# Side-Chain Recognition Between a Minibinder and a Nucleoside Kinase

The target was a nucleoside kinase from Hyphomicrobiales.

Target sequence: MTQNPVGRIIHINGWPGTGKLTVGRLLAKRLGARLIDNHTLLNPAEALFARGNPLHASLREQIRRVVFDHAVRADPAESFVFTDALADDEHDSAMFSWYLDLAAARGSDLVAVLLDCAPEENAKRLISPGRSEALKLTDTARLQQLRANYKLLRGLAEHTVEIDTTDLSPERTASRILAHIGV

Starting binder sequence: GQAEIDMLEEMLEALSWHIEVAEWLMPKLIRHRALVRAGRLTSPTETPEQQLERKKAMFADLQVEEAEAKAEYRETAARLERAQREHAAQ

Here is the predicted structure of the unmutated complex.
Amino acid sequence: MTQNPVGRIIHINGWPGTGKLTVGRLLAKRLGARLIDNHTLLNPAEALFARGNPLHASLREQIRRVVFDHAVRADPAESFVFTDALADDEHDSAMFSWYLDLAAARGSDLVAVLLDCAPEENAKRLISPGRSEALKLTDTARLQQLRANYKLLRGLAEHTVEIDTTDLSPERTASRILAHIGV
Amino acid sequence: GQAEIDMLEEMLEALSWHIEVAEWLMPKLIRHRALVRAGRLTSPTETPEQQLERKKAMFADLQVEEAEAKAEYRETAARLERAQREHAAQ
């Protein structure tokens, strides 16, 4: 058994409800990587400021800078799994540069994973146990609006894996990603 | 046991979805409202006033929904941690 002397960065993008967090947890476990979801980076800013307050955006950006600054200096053998929800627009494309820069600074391979699924399967997956019928209708309508008005960010990394998860369990999705990257 | 752990993980995924939708949409609604006010975002079916009111209402709804989802996420995550600890002790 040979350890990789330089860790890797896996970035998981996709529509809400495509299994990003579950797949991310499975990948992190199998790789011994650290999982960093988008919500982890938001929480301190949320504790101090409401959204729409300029200080919320300012604090969130500073936290991201500090986190990435330290991730650059982490043990070279550390691997990271990030989850994100990035649209194909100028703002979200610029956000992806943080991961490109991190990978370059660490000398790490960056694997960009894009998860998608059929819209009807996506809607089915977002329904949690105990959700009222009124809330289920609101959830589906918001997903339909999101998918109709936005396109997923894709094609920005040299190593890209696009997976349709409609007929895949999270376990099979994770296995396919691992096979793609040779692990 | 394991069935409870699996259910709680599924709940966290769904709750994370709601948080993520709000995180995606709310900044865009702020930017779009500014563009409507500036006359830089038009609609063939809505007046600027109608666009602003609709986007404002959606932002308010998302704000409430995100807050509720975050509270439920914290509770569910605590339940999962306890269930995992108890399962590991068996």

All structures and binding changes described here were predicted by computation, and none was measured in the laboratory.

## 1. H18Y

Relative to the starting design, H18Y gave an equivalent predicted binder. In the binder's first helix, His18 had packed against and hydrogen-bonded to the target's Arg131 and Asp139. Tyrosine did the same, suggesting that either polar ring suited the site. His18 was retained.

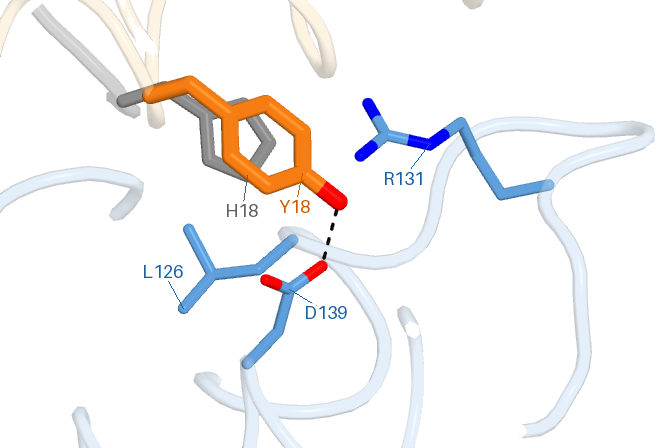
H18Y beside Leu126, Arg131 and Asp139, with the old side chain gray, the new one orange and target residues blue. In every panel, a dashed line is a polar contact in that particular model; the discussion ignores those that don't recur across predictions.

## 2. K70E

Judged against the starting design, K70E conferred no appreciable change in modelled binding. On the second helix, Lys70 had formed a salt bridge with target Glu46 while lying near the like-charged Arg51. Glutamate instead touched and hydrogen-bonded to target His39, apparently an even trade. Lys70 stayed.

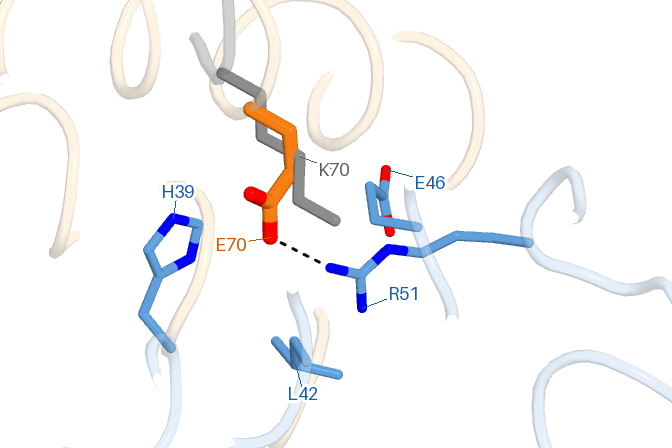
K70E with target His39, Leu42, Glu46 and Arg51.

## 3. W24F

The W24F substitution enhanced predicted affinity. This first-helix position faced a largely hydrophobic patch, where phenylalanine kept contact with target Ala85, Ala87, Leu146 and Tyr150 but gave up Trp15, Leu86 and Leu152. The smaller ring may have fitted more comfortably, although the contacts alone did not explain the gain. This candidate became the best design so far.

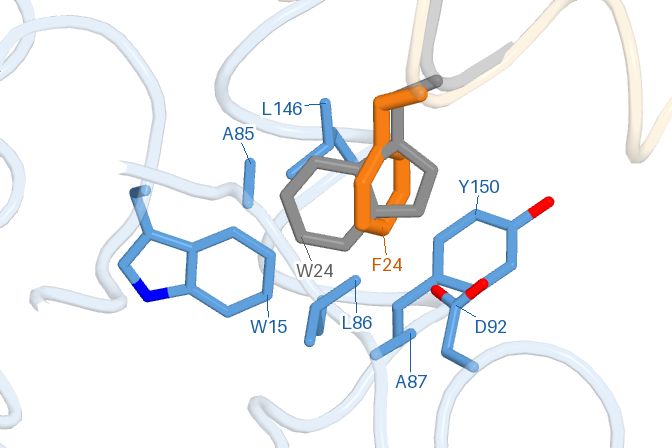
W24F among target Trp15, Ala85, Leu86, Ala87, Leu146 and Tyr150.

## 4. K28Y

Introduced into the best design so far, K28Y produced a large loss in predicted binding. Lys28, on the first helix, had formed salt bridges with target Asp89 and Asp92 and rested against Tyr150. The candidate could not be placed reliably on the target, plausibly because a bulky, neutral ring could not complement the acidic pair. It was discarded.

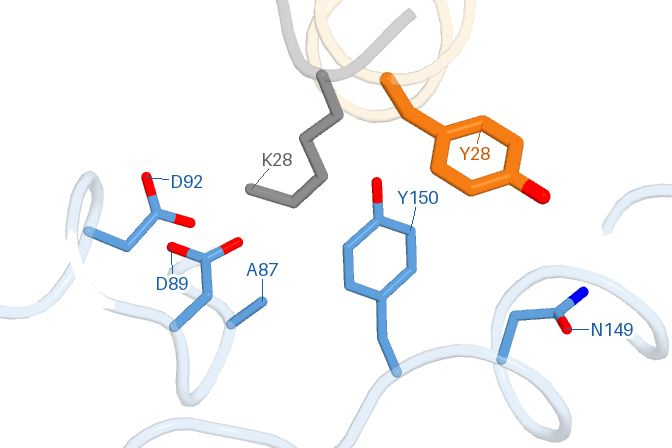
K28Y near target Asp89, Asp92 and Tyr150.

## 5. K28H

After K28H, the modelled binder held the target more loosely than the best design so far did. Histidine preserved the packing against target Tyr150 and hydrogen-bonded to Asp89, but the salt bridges disappeared. Together with the tyrosine result, this suggested a need for a long, positively charged side chain. Lys28 was kept.

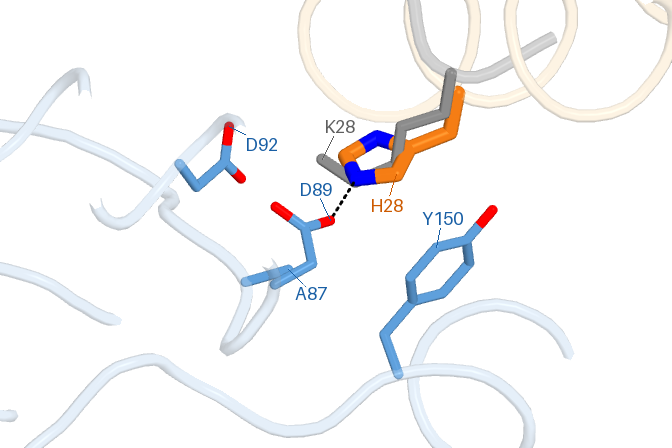
K28H with target Ala87, Asp89, Asp92 and Tyr150.

## 6. I19A

Following I19A, the binder was expected to bind far less tightly. Ile19, in the first helix, had leaned on target His39, and the alanine candidate yielded no trustworthy arrangement of the complex. Shortening the side chain may have removed support for the interface or the binder's own fold, but the cause remained uncertain. Isoleucine stayed.

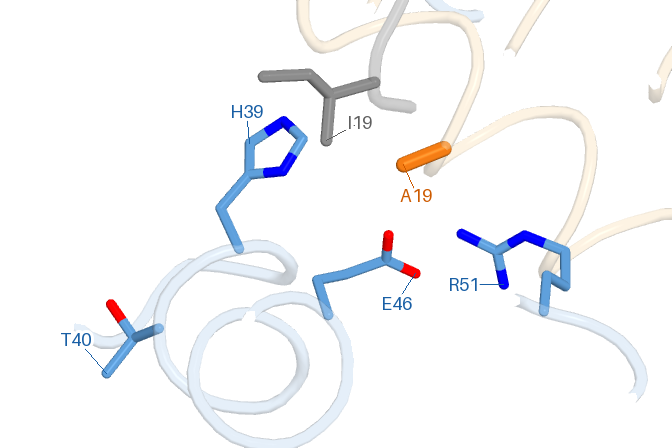
I19A near target His39, Thr40, Glu46 and Arg51.

## 7. R31Y

Relative to the best design so far, R31Y made a better predicted binder. Both side chains reached from the first helix to target His91, and an aromatic ring may have matched the imidazole better. Elsewhere, binder Trp17 gained contact with target Gly17 and Arg125, while binder Glu13 lost its hold on target Gly19 and Thr22. R31Y was carried forward.

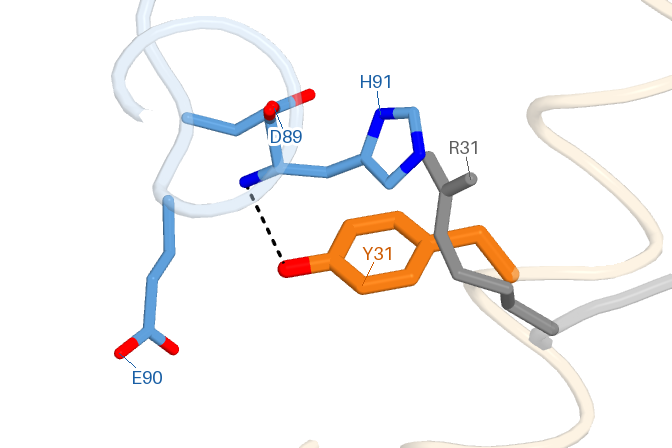
R31Y beside target Asp89, Glu90 and His91.

## 8. E10M

Judged against the best design so far, E10M left computed binding essentially unchanged. Glu10, early in the first helix, had touched target Pro129, whereas methionine found no lasting partner. That contact seemed to matter little, and the substitution was not adopted.

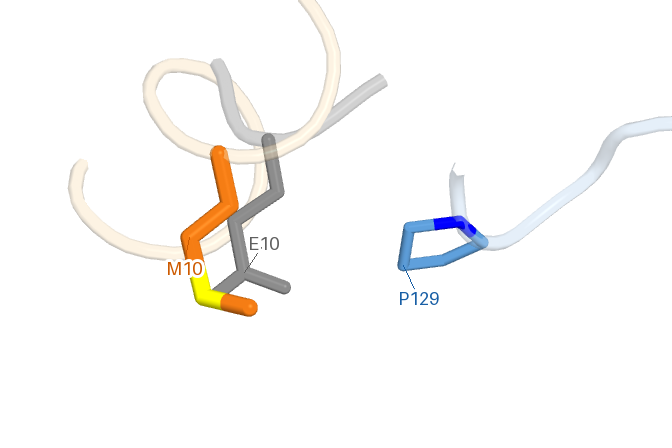
E10M near target Pro129.

## 9. M58E

The M58E substitution raised predicted affinity. Met58, on the second helix, had simply rested against target Gln145. Glutamate hydrogen-bonded to that residue and added a salt bridge with target Arg142, so a carboxylate appeared better suited to this polar, positively charged surface. The substitution was kept.

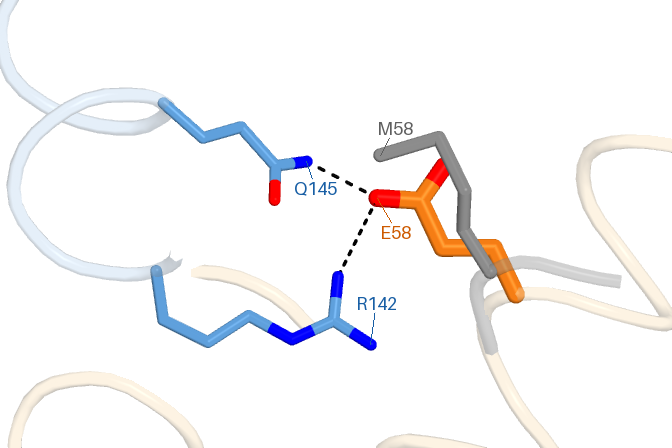
M58E with target Arg142 and Gln145.

## 10. P27D

Introduced into the best design so far, P27D produced a gain in modelled binding. Pro27 had packed against target Arg51, and aspartate formed salt bridges with both Arg51 and Arg60. The change also rid the first helix of a proline, which lacks the amide hydrogen for helical hydrogen bonding, so the benefit may have come from the backbone. P27D was carried forward.

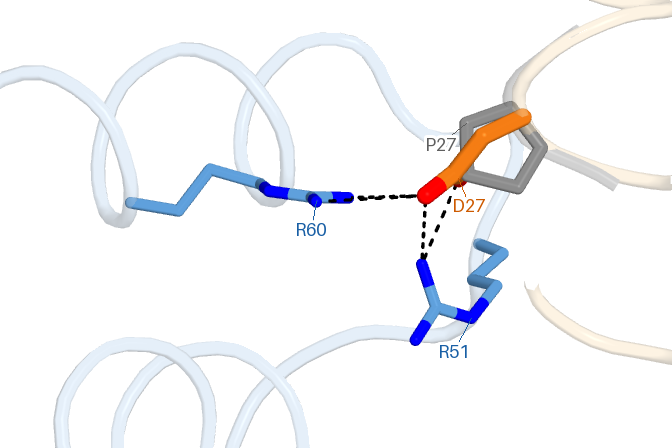
P27D beside target Arg51 and Arg60.

## 11. D27A

After D27A, the binder was predicted to hold the target about as tightly as the best design so far. Alanine lost the salt bridges to target Arg51 and Arg60 and made no persistent contact. Removal of proline therefore seemed the likelier source of the preceding gain. Asp27 remained.

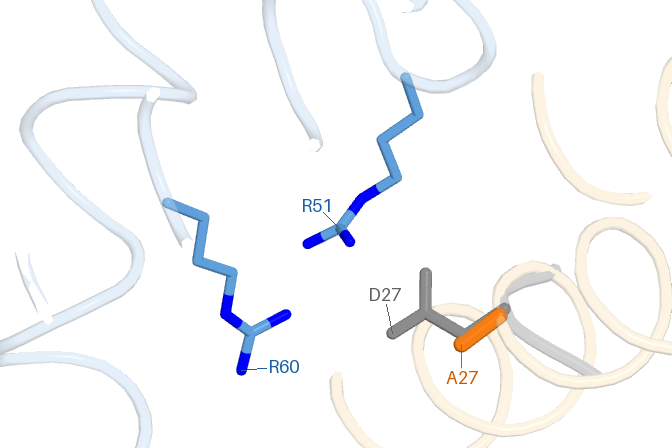
D27A near target Arg51 and Arg60.

## 12. E66R

Following E66R, the binder was expected to bind about as tightly as before. On the second helix, Glu66 had sat near the like-charged target Glu46. Arginine paired with that residue but also approached target Arg51, probably exchanging one repulsion for another. Glu66 was retained.

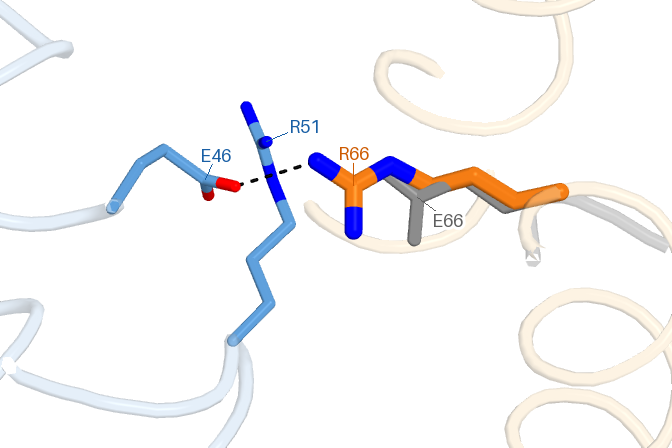
E66R with target Glu46 and Arg51.

## 13. H32M

Relative to the best design so far, H32M yielded an equivalent predicted binder. His32, in the first helix, had lain against target Tyr150, which methionine only grazed. Close packing from this position appeared dispensable, and the candidate was set aside.

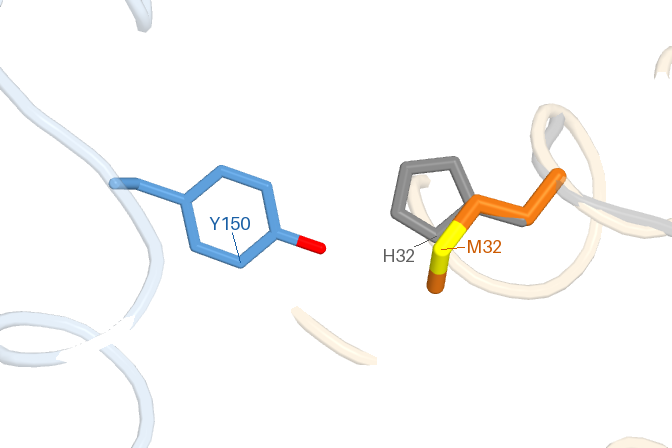
H32M beside target Tyr150.

## 14. Y31F

Judged against the best design so far, Y31F conferred no real change in computed binding. Phenylalanine met target His91 as tyrosine had, implying that the ring mattered and the hydroxyl added little. Tyr31 stayed in the binder.

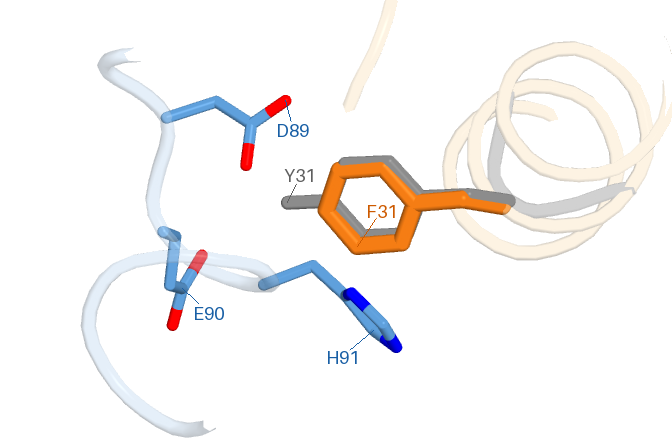
Y31F with target Asp89, Glu90 and His91.

## 15. E20S

The E20S substitution was neutral with respect to predicted affinity. Serine kept this first-helix position in contact with target Pro16 but lost the salt bridge to target Lys20. That ion pair may have barely repaid the cost of shedding water from its charges. Glu20 was left in place.

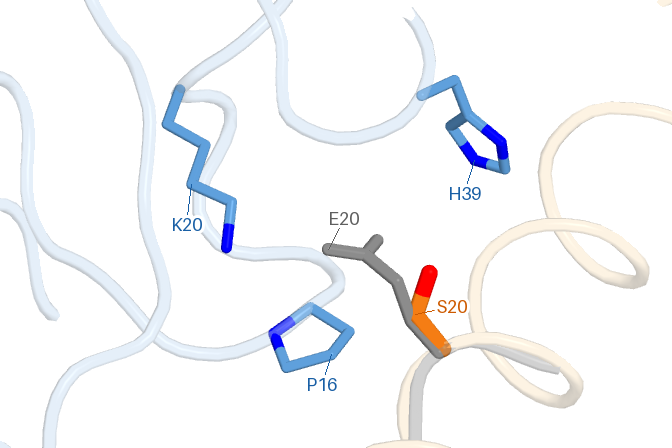
E20S near target Pro16, Lys20 and His39.

## 16. D27N

Introduced into the best design so far, D27N produced no net change in modelled binding. Asparagine replaced the salt bridges to target Arg51 and Arg60 with a hydrogen bond to Arg51. As with alanine, negative charge seemed unnecessary once proline was gone. The binder kept Asp27.

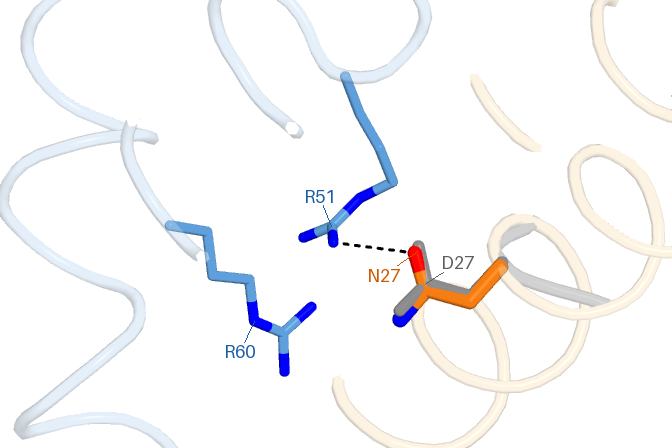
D27N with target Arg51 and Arg60.

## 17. M11I

After M11I, the binder's predicted grip matched that of the best design so far. Both side chains packed from the first helix against target Pro129, which apparently accepted a straight or a branched nonpolar neighbour. Met11 was retained.

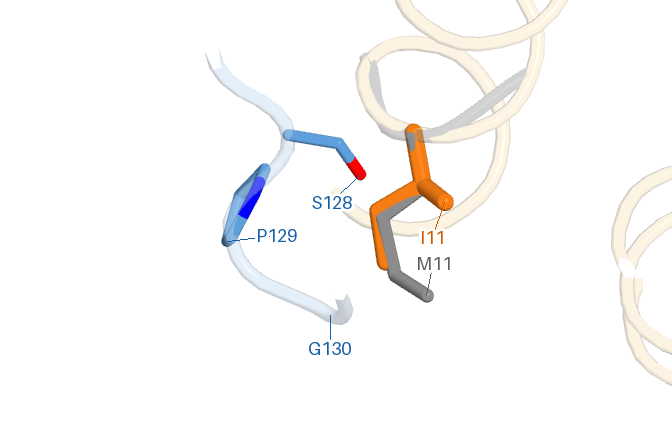
M11I beside target Ser128, Pro129 and Gly130.

## 18. V21W

Following V21W, the binder was expected to bind less tightly. Val21, midway along the first helix, had nestled among target Pro16, Arg142, Leu143 and Leu146. Tryptophan reached target Trp15 but lost Arg142, and binder Leu25 lost contact with target Arg142 and Gln145. The large indole probably crowded a site that valine already filled, and it was rejected.

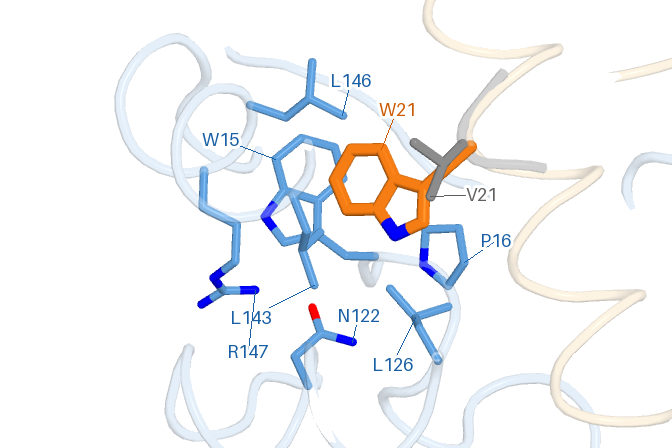
V21W among target Trp15, Pro16, Leu143 and Leu146.

## What the target favors

The best design overall carried W24F+P27D+R31Y+M58E. Its interface was modelled with confidence, and its predicted binding was far better than that of the starting design.

Final binder sequence: GQAEIDMLEEMLEALSWHIEVAEFLMDKLIYHRALVRAGRLTSPTETPEQQLERKKAEFADLQVEEAEAKAEYRETAARLERAQREHAAQ

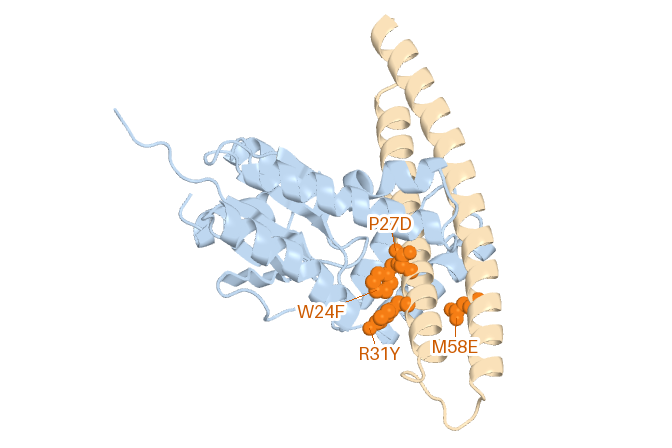
The final complex, with the target pale blue, the binder pale orange and side chains that differ from the start as orange spheres.

The predictions favored a nonpolar face on the binder's first helix. Trp17, Val21, Phe24 and Leu25 covered the target surface around Pro16, Ala85, Leu126, Leu146 and Tyr150. Fit seemed to count for more than bulk, since valine at 21 and phenylalanine at 24 both outperformed tryptophan. Isoleucine was strongly preferred to alanine at 19, and an aromatic ring served well at 31, against target His91.

Among charged positions, the predictions favored lysine at 28, facing target Asp89 and Asp92, and glutamate at 58, facing target Arg142 and Gln145. Binder positions 10, 11, 18, 20, 32, 66 and 70 tolerated the substitutions tried, and position 27 accepted aspartate, asparagine or alanine. The choices to avoid, by these predictions, were proline at 27, tryptophan at 21 or 24, truncation to alanine at 19 and loss of the positive charge at 28.